# Shaping a minibinder against a peptidylprolyl isomerase

The target is a peptidylprolyl isomerase from Sciaridae.

Target sequence: MKTVASICIVLAALSSIVNSQKLQITVEENIEDCQYRAQKGDTLYTYYTGTFENGEVFDSNVGKRPYTFRLGARQVIRGMEQGTLGMCEGEKRELIIPSELAYGENGAGDIIPPNTTLIFQVELVKIMRNDEL

Starting binder sequence: DKMLDAALKMILEGAYHHIKNLEDEKDREKGRKVFERAKNAKTRIERIKTLIKLFEILKPVAKRVPSKPYIPQALEYLKAALKILEQ

Backbone model:
């Protein structure tokens, strides 16, 4: 019992170390009969809450207008593009985005420090396909 | 200069996306009108000046994380380009 628990703790720690350098995606609310999955070129309407690793919220649009971006158009950080690809309408995901897929060593103004991992809870509320200028 | 024109086109296209994210419908309508002026501008200087006005309207969405391009950076680029062209 104790030896198995110790092994599980070490394996979890190793998994955390490896995953700290790449995007981690957890599907928190799945959609069983998905008609449309987000693909490059789609306009996505999202709600999100972004937190630092310590749980402090740095931004959220929950309760406000959905945040809109075109997937693949470099309108959002790379981790958000990778983490929303393939989402169904109504799906919720947690994204743990390493700084290399976020704002990197430069950060973002006075909001995101350099070399900072970002955690997003994301809900995809709508996909608009063939949205043209 | 072809490089400047390409950059202005990319900045204009990015601005359209940001207009949709403005909370107030009156600001969205104002943004759309200025966007059309920038799109239809006849000279580089006119386009740059109009894009600067547009990005001032977009400042409320500048703090949205996860957004790119970072709106203050685009505004700095436009102001620098204008200063060079007016020399």

Every structure and every statement about binding here comes from computed predictions of the interface, not from measurement.

## Helix 1 and the approach to helix 4

The starting design is the first reference, and the first variant changes it by I45K, K63R and P69N. Binder K63 rests against target I111, while binder I45 and P69 have no lasting contact with the target. Computed binding goes down, and the mutations are dropped. The model cannot place this variant reliably, so no contacts are available to explain the loss.

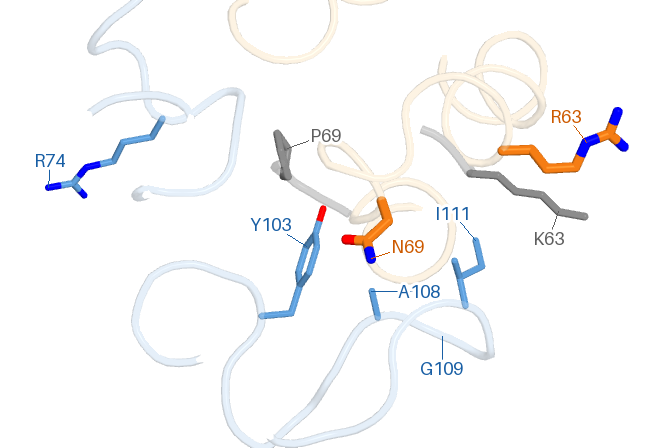
K63R and P69N overlaid on the reference pose near target Y103, A108 and I111, with old side chains gray, new ones orange and target residues blue. Dashes in these pictures mark polar contacts in a single prediction; the text goes by what most predictions agree on, which may be fewer bonds.

Next comes N21H alone. Binder N21, in helix 1, lies against target Y67 and T68 and hydrogen-bonds to the T68 backbone. The predicted effect is strongly negative, and no dependable pose emerges. The compact amide of asparagine probably meets that backbone in a geometry the larger histidine ring cannot reproduce.

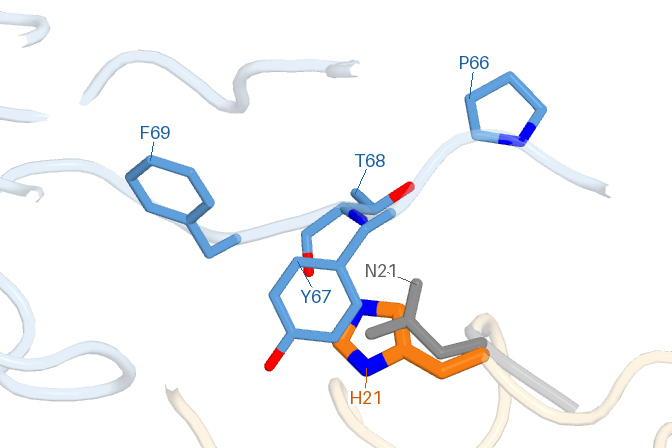
N21H overlaid on the reference pose beside target Y67 and T68.

N21H is now combined with R64I and P66W. Binder R64 forms a salt bridge with target D59 and touches Y67. Binder P66 nestles among target Y48, Y67, V76, I77, M80 and F120. By the model, the variant is far less likely to bind, and its placement is uncertain. Tryptophan may crowd the pocket and isoleucine cannot form a salt bridge, but N21H alone could account for the result.

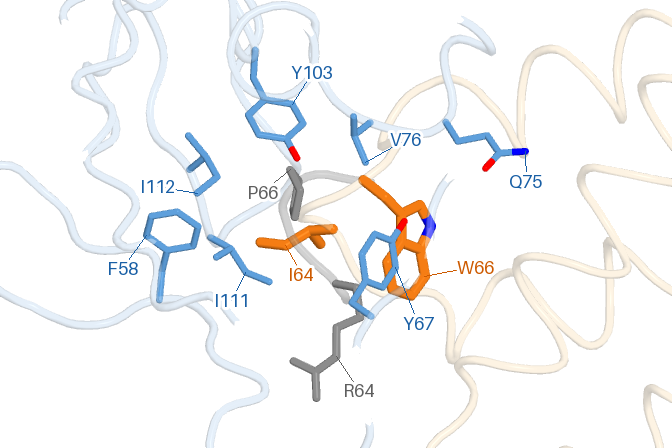
P66W and R64I near target F58, Y67, V76 and Y103.

Another variant carries Y16K, R64H and P69T. Binder Y16 touches target L133, and binder P69 has no stable partner. Binder R64, though paired with target D59, also lies near the target's positively charged K64. Computed binding goes up sharply, and this variant becomes the reference.

The binder shifts, and its H64 hydrogen-bonds to target Y48 and D59 while fitting against N61 and Y67. Binder T69 reaches target A108, whereas binder K16 makes no persistent contact. Histidine plausibly keeps a polar link to D59 while easing charge repulsion, although the gain belongs to the three mutations together.

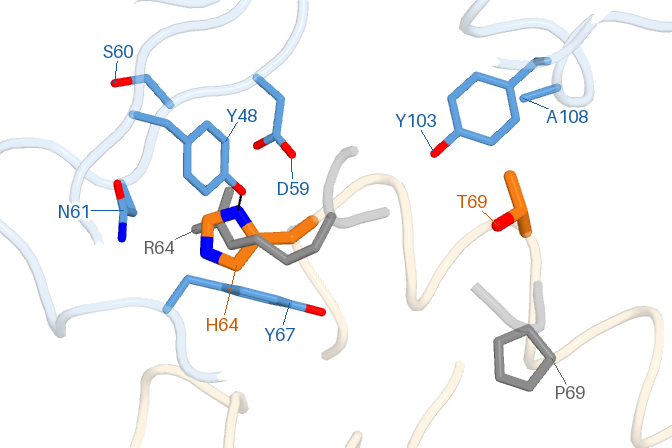
R64H and P69T with target Y48, D59, N61, Y67 and A108.

## Around target D59, R65 and Y67

R28Q, V65I and Y77D are applied to this reference. Binder R28 lies against the like-charged target R65, binder V65 contacts target F58, D59 and Y103, and binder Y77 has no regular partner. The combination is expected to hurt. Binder I65 keeps the valine's contacts and adds target I111, but binder Q28 only grazes target R65, and binder K20 loses its backbone hydrogen bond there. The looser hold on R65 may outweigh the added packing.

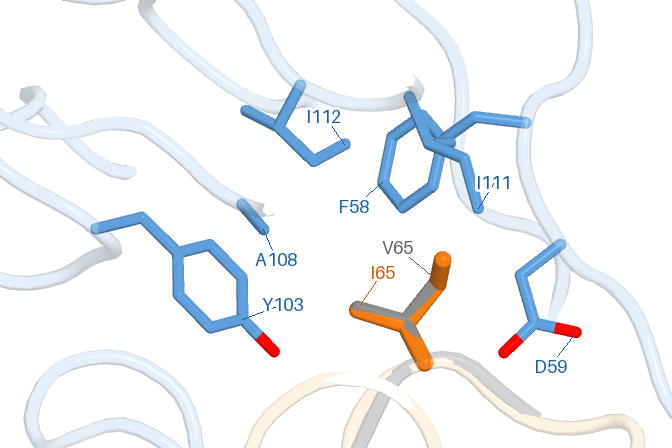
V65I among target F58, D59, Y103 and I111.

E23S and H64L alter two binder loops. Binder E23 leans on target K64, and binder H64 hydrogen-bonds to target Y48 and D59. Computed binding falls steeply, leaving no trustworthy pose. A leucine side chain cannot form hydrogen bonds, which makes H64L a reasonable suspect, though E23S may contribute.

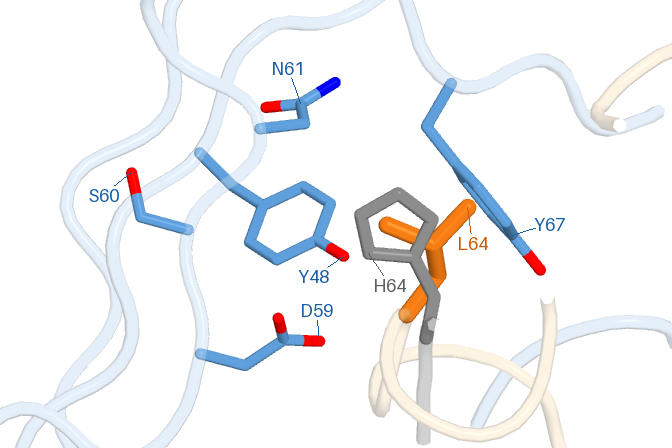
H64L beside target Y48, D59, N61 and Y67.

The next variant pairs H17T with E23R. Binder H17 hydrogen-bonds to target Y67 and Q75 and touches F69, while binder E23 meets target K64. The predicted effect is negative. In a shifted pose, binder T17 touches only target Q75. Binder R23 forms a salt bridge with target D59, but binder H64 loses its contacts with D59 and N61. Arginine may be competing for the aspartate, and threonine may be too short to replace a ring.

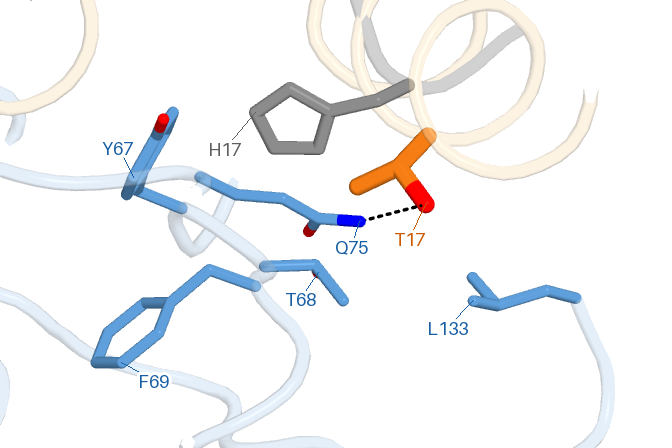
H17T near target Y67, F69 and Q75.

L22Y and R28E both face target R65, which binder L22 brushes and binder R28 contacts despite their shared charge. By the model, this variant is much less likely to bind. Yet binder E28 gains a salt bridge with R65, and binder Y22 a backbone hydrogen bond. Meanwhile, binder K20 loses its links to target R65 and T68. These changes do not readily explain so large a drop, and they show that a new salt bridge guarantees little.

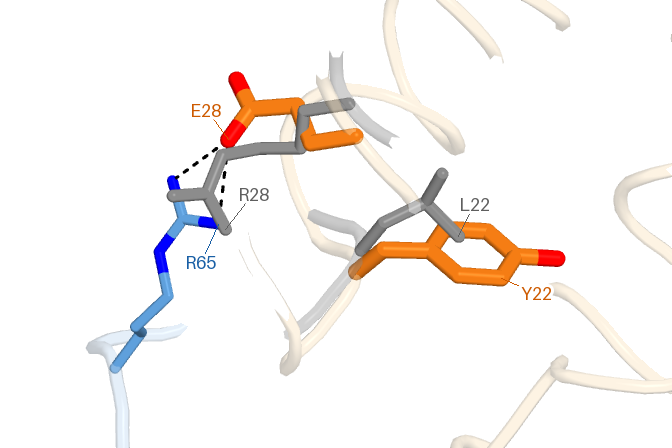
R28E and L22Y around target R65.

## Helix 1 at the target's strand, and the loop at target D59

H17Y is tested alone, replacing the binder histidine that contacts target Y67, F69 and Q75. The mutation is expected to help and joins the reference. The tyrosine hydrogen-bonds to target T43 and spreads across T68, F69, R70 and Q75, while binder E13 gains a salt bridge with target R70. In this background, the longer ring and its hydroxyl seem to make fuller use of the strand surface.

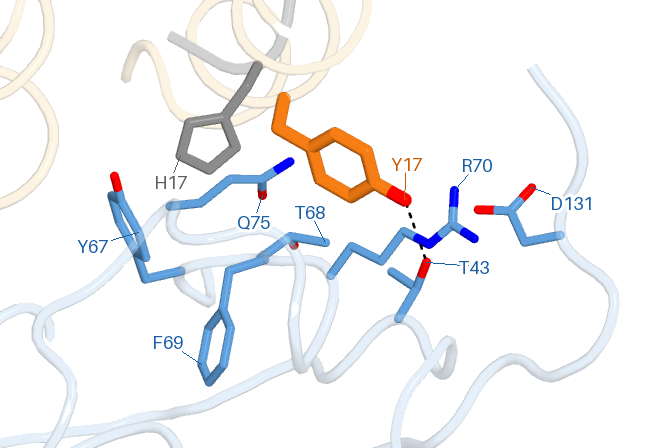
H17Y with target T43, T68, F69, R70 and Q75.

E13R, L22H and H64L follow. Binder E13 pairs with target R70, binder L22 skims target R65, and binder H64 hydrogen-bonds to target D59. The predicted effect is strongly negative, and the model finds no convincing placement. Arginine could repel R70, but this is also the second large loss involving H64L, which strengthens the suspicion that the loop needs a polar side chain there.

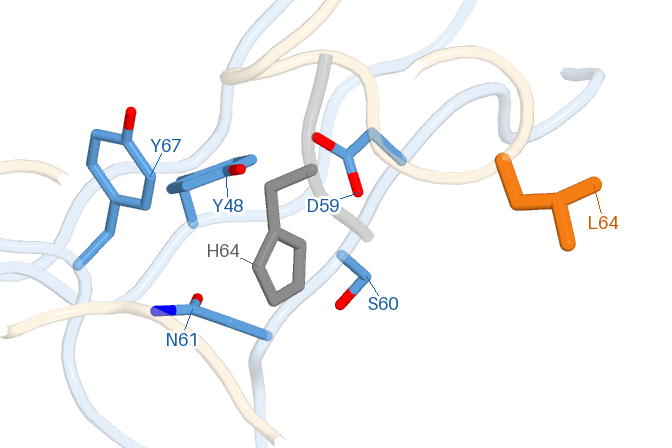
H64L overlaid on the reference pose near target D59, N61 and Y67.

A related variant carries E13D, K63R and H64N. Binder E13 and H64 engage target R70 and D59 respectively, and binder K63 only just reaches D59. Computed binding goes down. Binder D13 keeps the salt bridge and adds a hydrogen bond to target Q75, but binder R63 has no stable contact and N64 touches only target Y67. Polarity alone seems insufficient at binder position 64, where histidine's reach and shape may also matter.

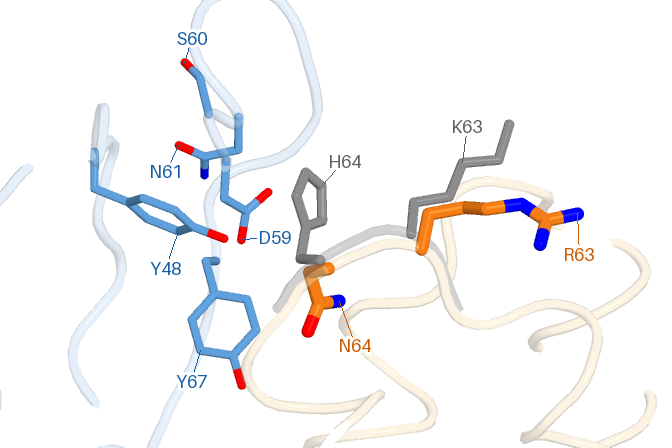
H64N and K63R near target D59, N61 and Y67.

H18N and K20L both lie in helix 1. Binder H18 grazes target Y67, while binder K20 rests on target Y45 and T68 and makes a backbone hydrogen bond to R65. By the model, the variant is more likely to bind, and both mutations enter the reference.

Binder N18 remains marginal, L20 keeps only the backbone bond, and Y17 gains a hydrogen bond to target R70. Removing a positive charge near target R65 might be favorable, but the contacts offer no clear explanation, and neither mutation is isolated.

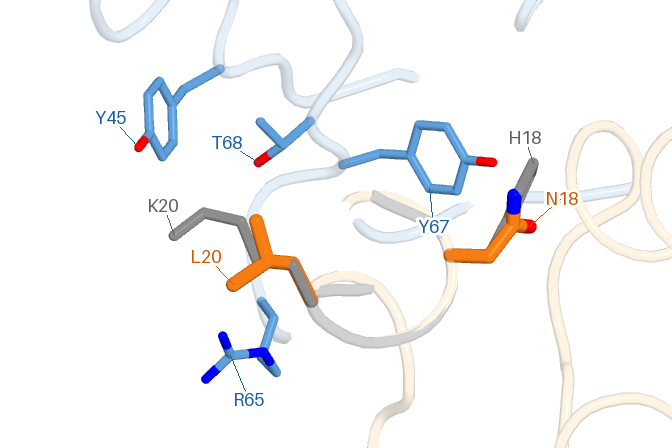
K20L and H18N with target Y45, R65, Y67 and T68.

Y17H now restores the earlier histidine, together with K53E. Binder Y17 hydrogen-bonds to target T43 and R70, while binder K53, in helix 3, has no lasting partner. Computed binding is about the same, so the reference stands. Histidine loses both bonds but still covers target T68, F69 and Q75, and binder K68 picks up target I111. Tyrosine's earlier advantage may depend on its surroundings, or K53E may offset its loss.

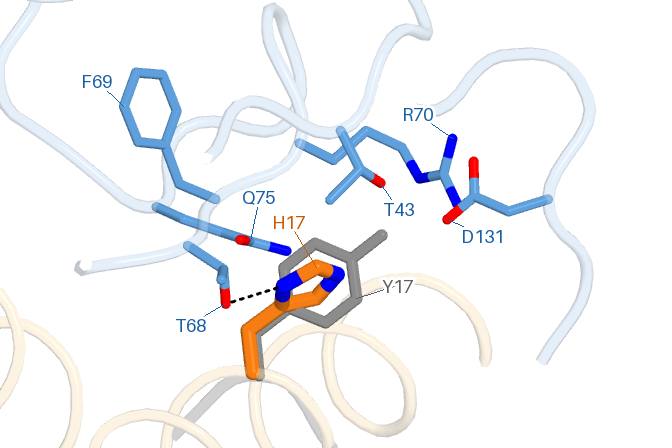
Y17H beside target T43, F69, R70 and Q75.

E13D returns on its own, shortening the binder glutamate that pairs with target R70 and touches L133. The predicted effect is roughly neutral, and glutamate stays. Aspartate preserves the salt bridge and trades the L133 contact for a hydrogen bond to target Q75. This suggests that the earlier loss with E13D, K63R and H64N arose in the loop.

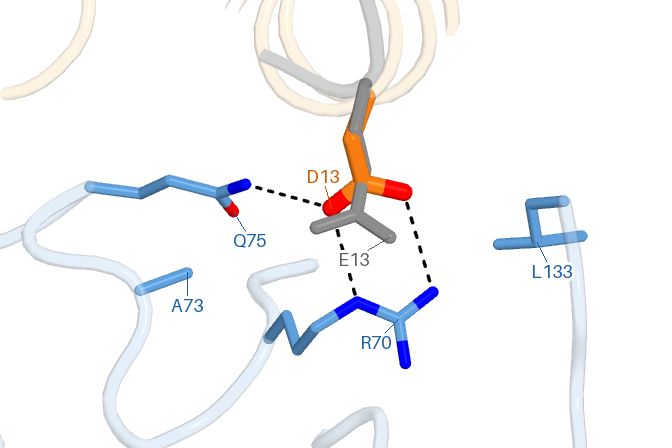
E13D near target R70, Q75 and L133.

## Helix 4 and the interface rim

S67G removes a side chain from helix 4, where binder S67 makes both backbone and side-chain hydrogen bonds with target Y67. The mutation is expected to hurt badly. Glycine instead forms a backbone bond with target Y103, while binder E13 loses target R70 and binder H64 loses its hydrogen bond to target D59. The serine probably helps align both regions, a role that flexible glycine, with no hydroxyl, would fill poorly.

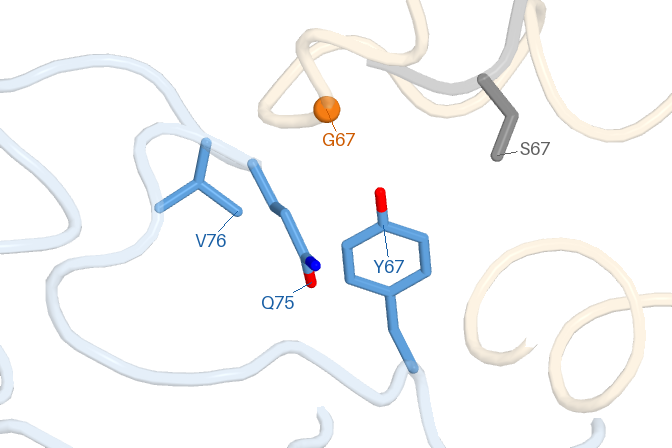
S67G near target Y67, Q75 and V76, with the reference binder overlaid on the variant's pose.

L12I, E13Q and K16F lie near the target's C terminus. Binder L12 brushes target L133, binder E13 and K16 both rest against it, and E13 also pairs with target R70. Computed binding hardly moves, and the mutations are not kept. The new residues pack much as before, although glutamine forms no salt bridge. That charge pair therefore appears dispensable, at least in this combination.

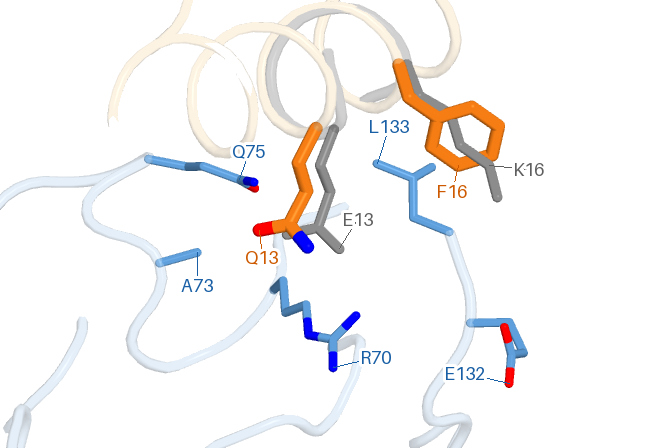
E13Q and K16F with target R70, E132 and L133.

I57K changes a binder residue in helix 3 that has no consistent contact with the target. By the model, the variant is about as likely to bind as the reference, which is retained. The lysine finds no partner either, which probably explains the result, although binder Y17 gains a hydrogen bond to target D131.

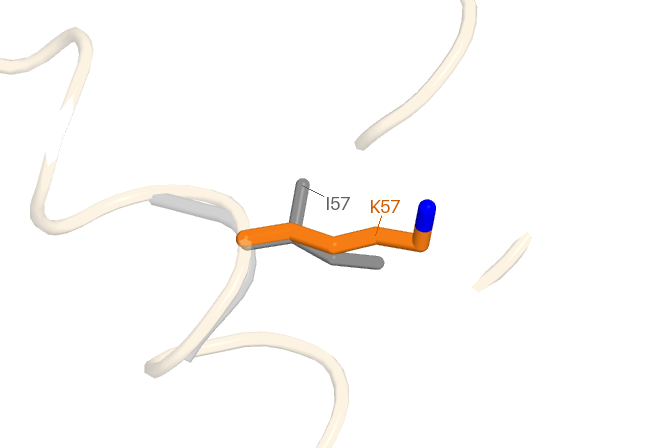
I57K, with no target residue near enough to be drawn.

## The whole interface

The best design is the reference established by H18N and K20L, which also carries Y16K, H17Y, R64H and P69T. By the model, it is far more likely to bind than the starting design, and its interface is predicted with confidence.

Final binder sequence: DKMLDAALKMILEGAKYNILNLEDEKDREKGRKVFERAKNAKTRIERIKTLIKLFEILKPVAKHVPSKTYIPQALEYLKAALKILEQ

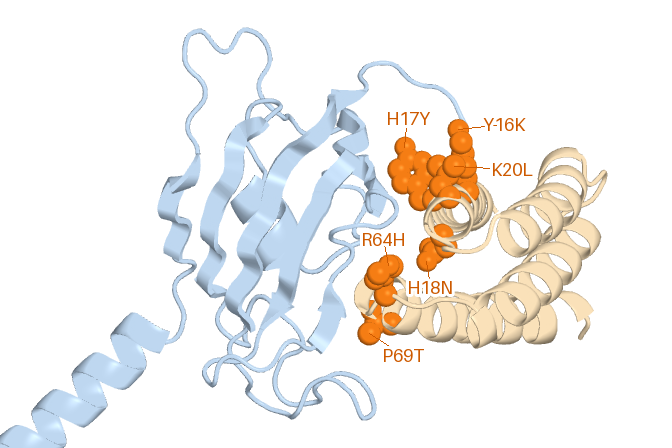
The final complex, with the target pale blue, the binder pale orange and side chains that differ from the start shown as orange spheres.

The predictions favor a binder that holds this target in two places. In helix 1, they favor asparagine at position 21, bonded to the backbone of target T68, and a ring at position 17 against target F69 and Q75. Tyrosine is preferred there, though histidine does about as well alongside K53E. Binder N18 and L20 are supported as a pair, and position 13 accepts glutamate, aspartate or, in combination, glutamine.

Around the start of helix 4, the predictions favor histidine at binder position 64, hydrogen-bonded to target Y48 and D59, and serine at position 67, bonded to target Y67. Between them, binder V65 and P66 supply compact nonpolar packing, although neither is tested alone.

The clearest mutations to avoid are N21H and S67G, each strongly unfavorable in the model by itself. Combined variants also argue, less directly, against aliphatic residues or asparagine at binder position 64, threonine at 17, and new salt bridges from 23 or 28 that come at the expense of existing hydrogen bonds.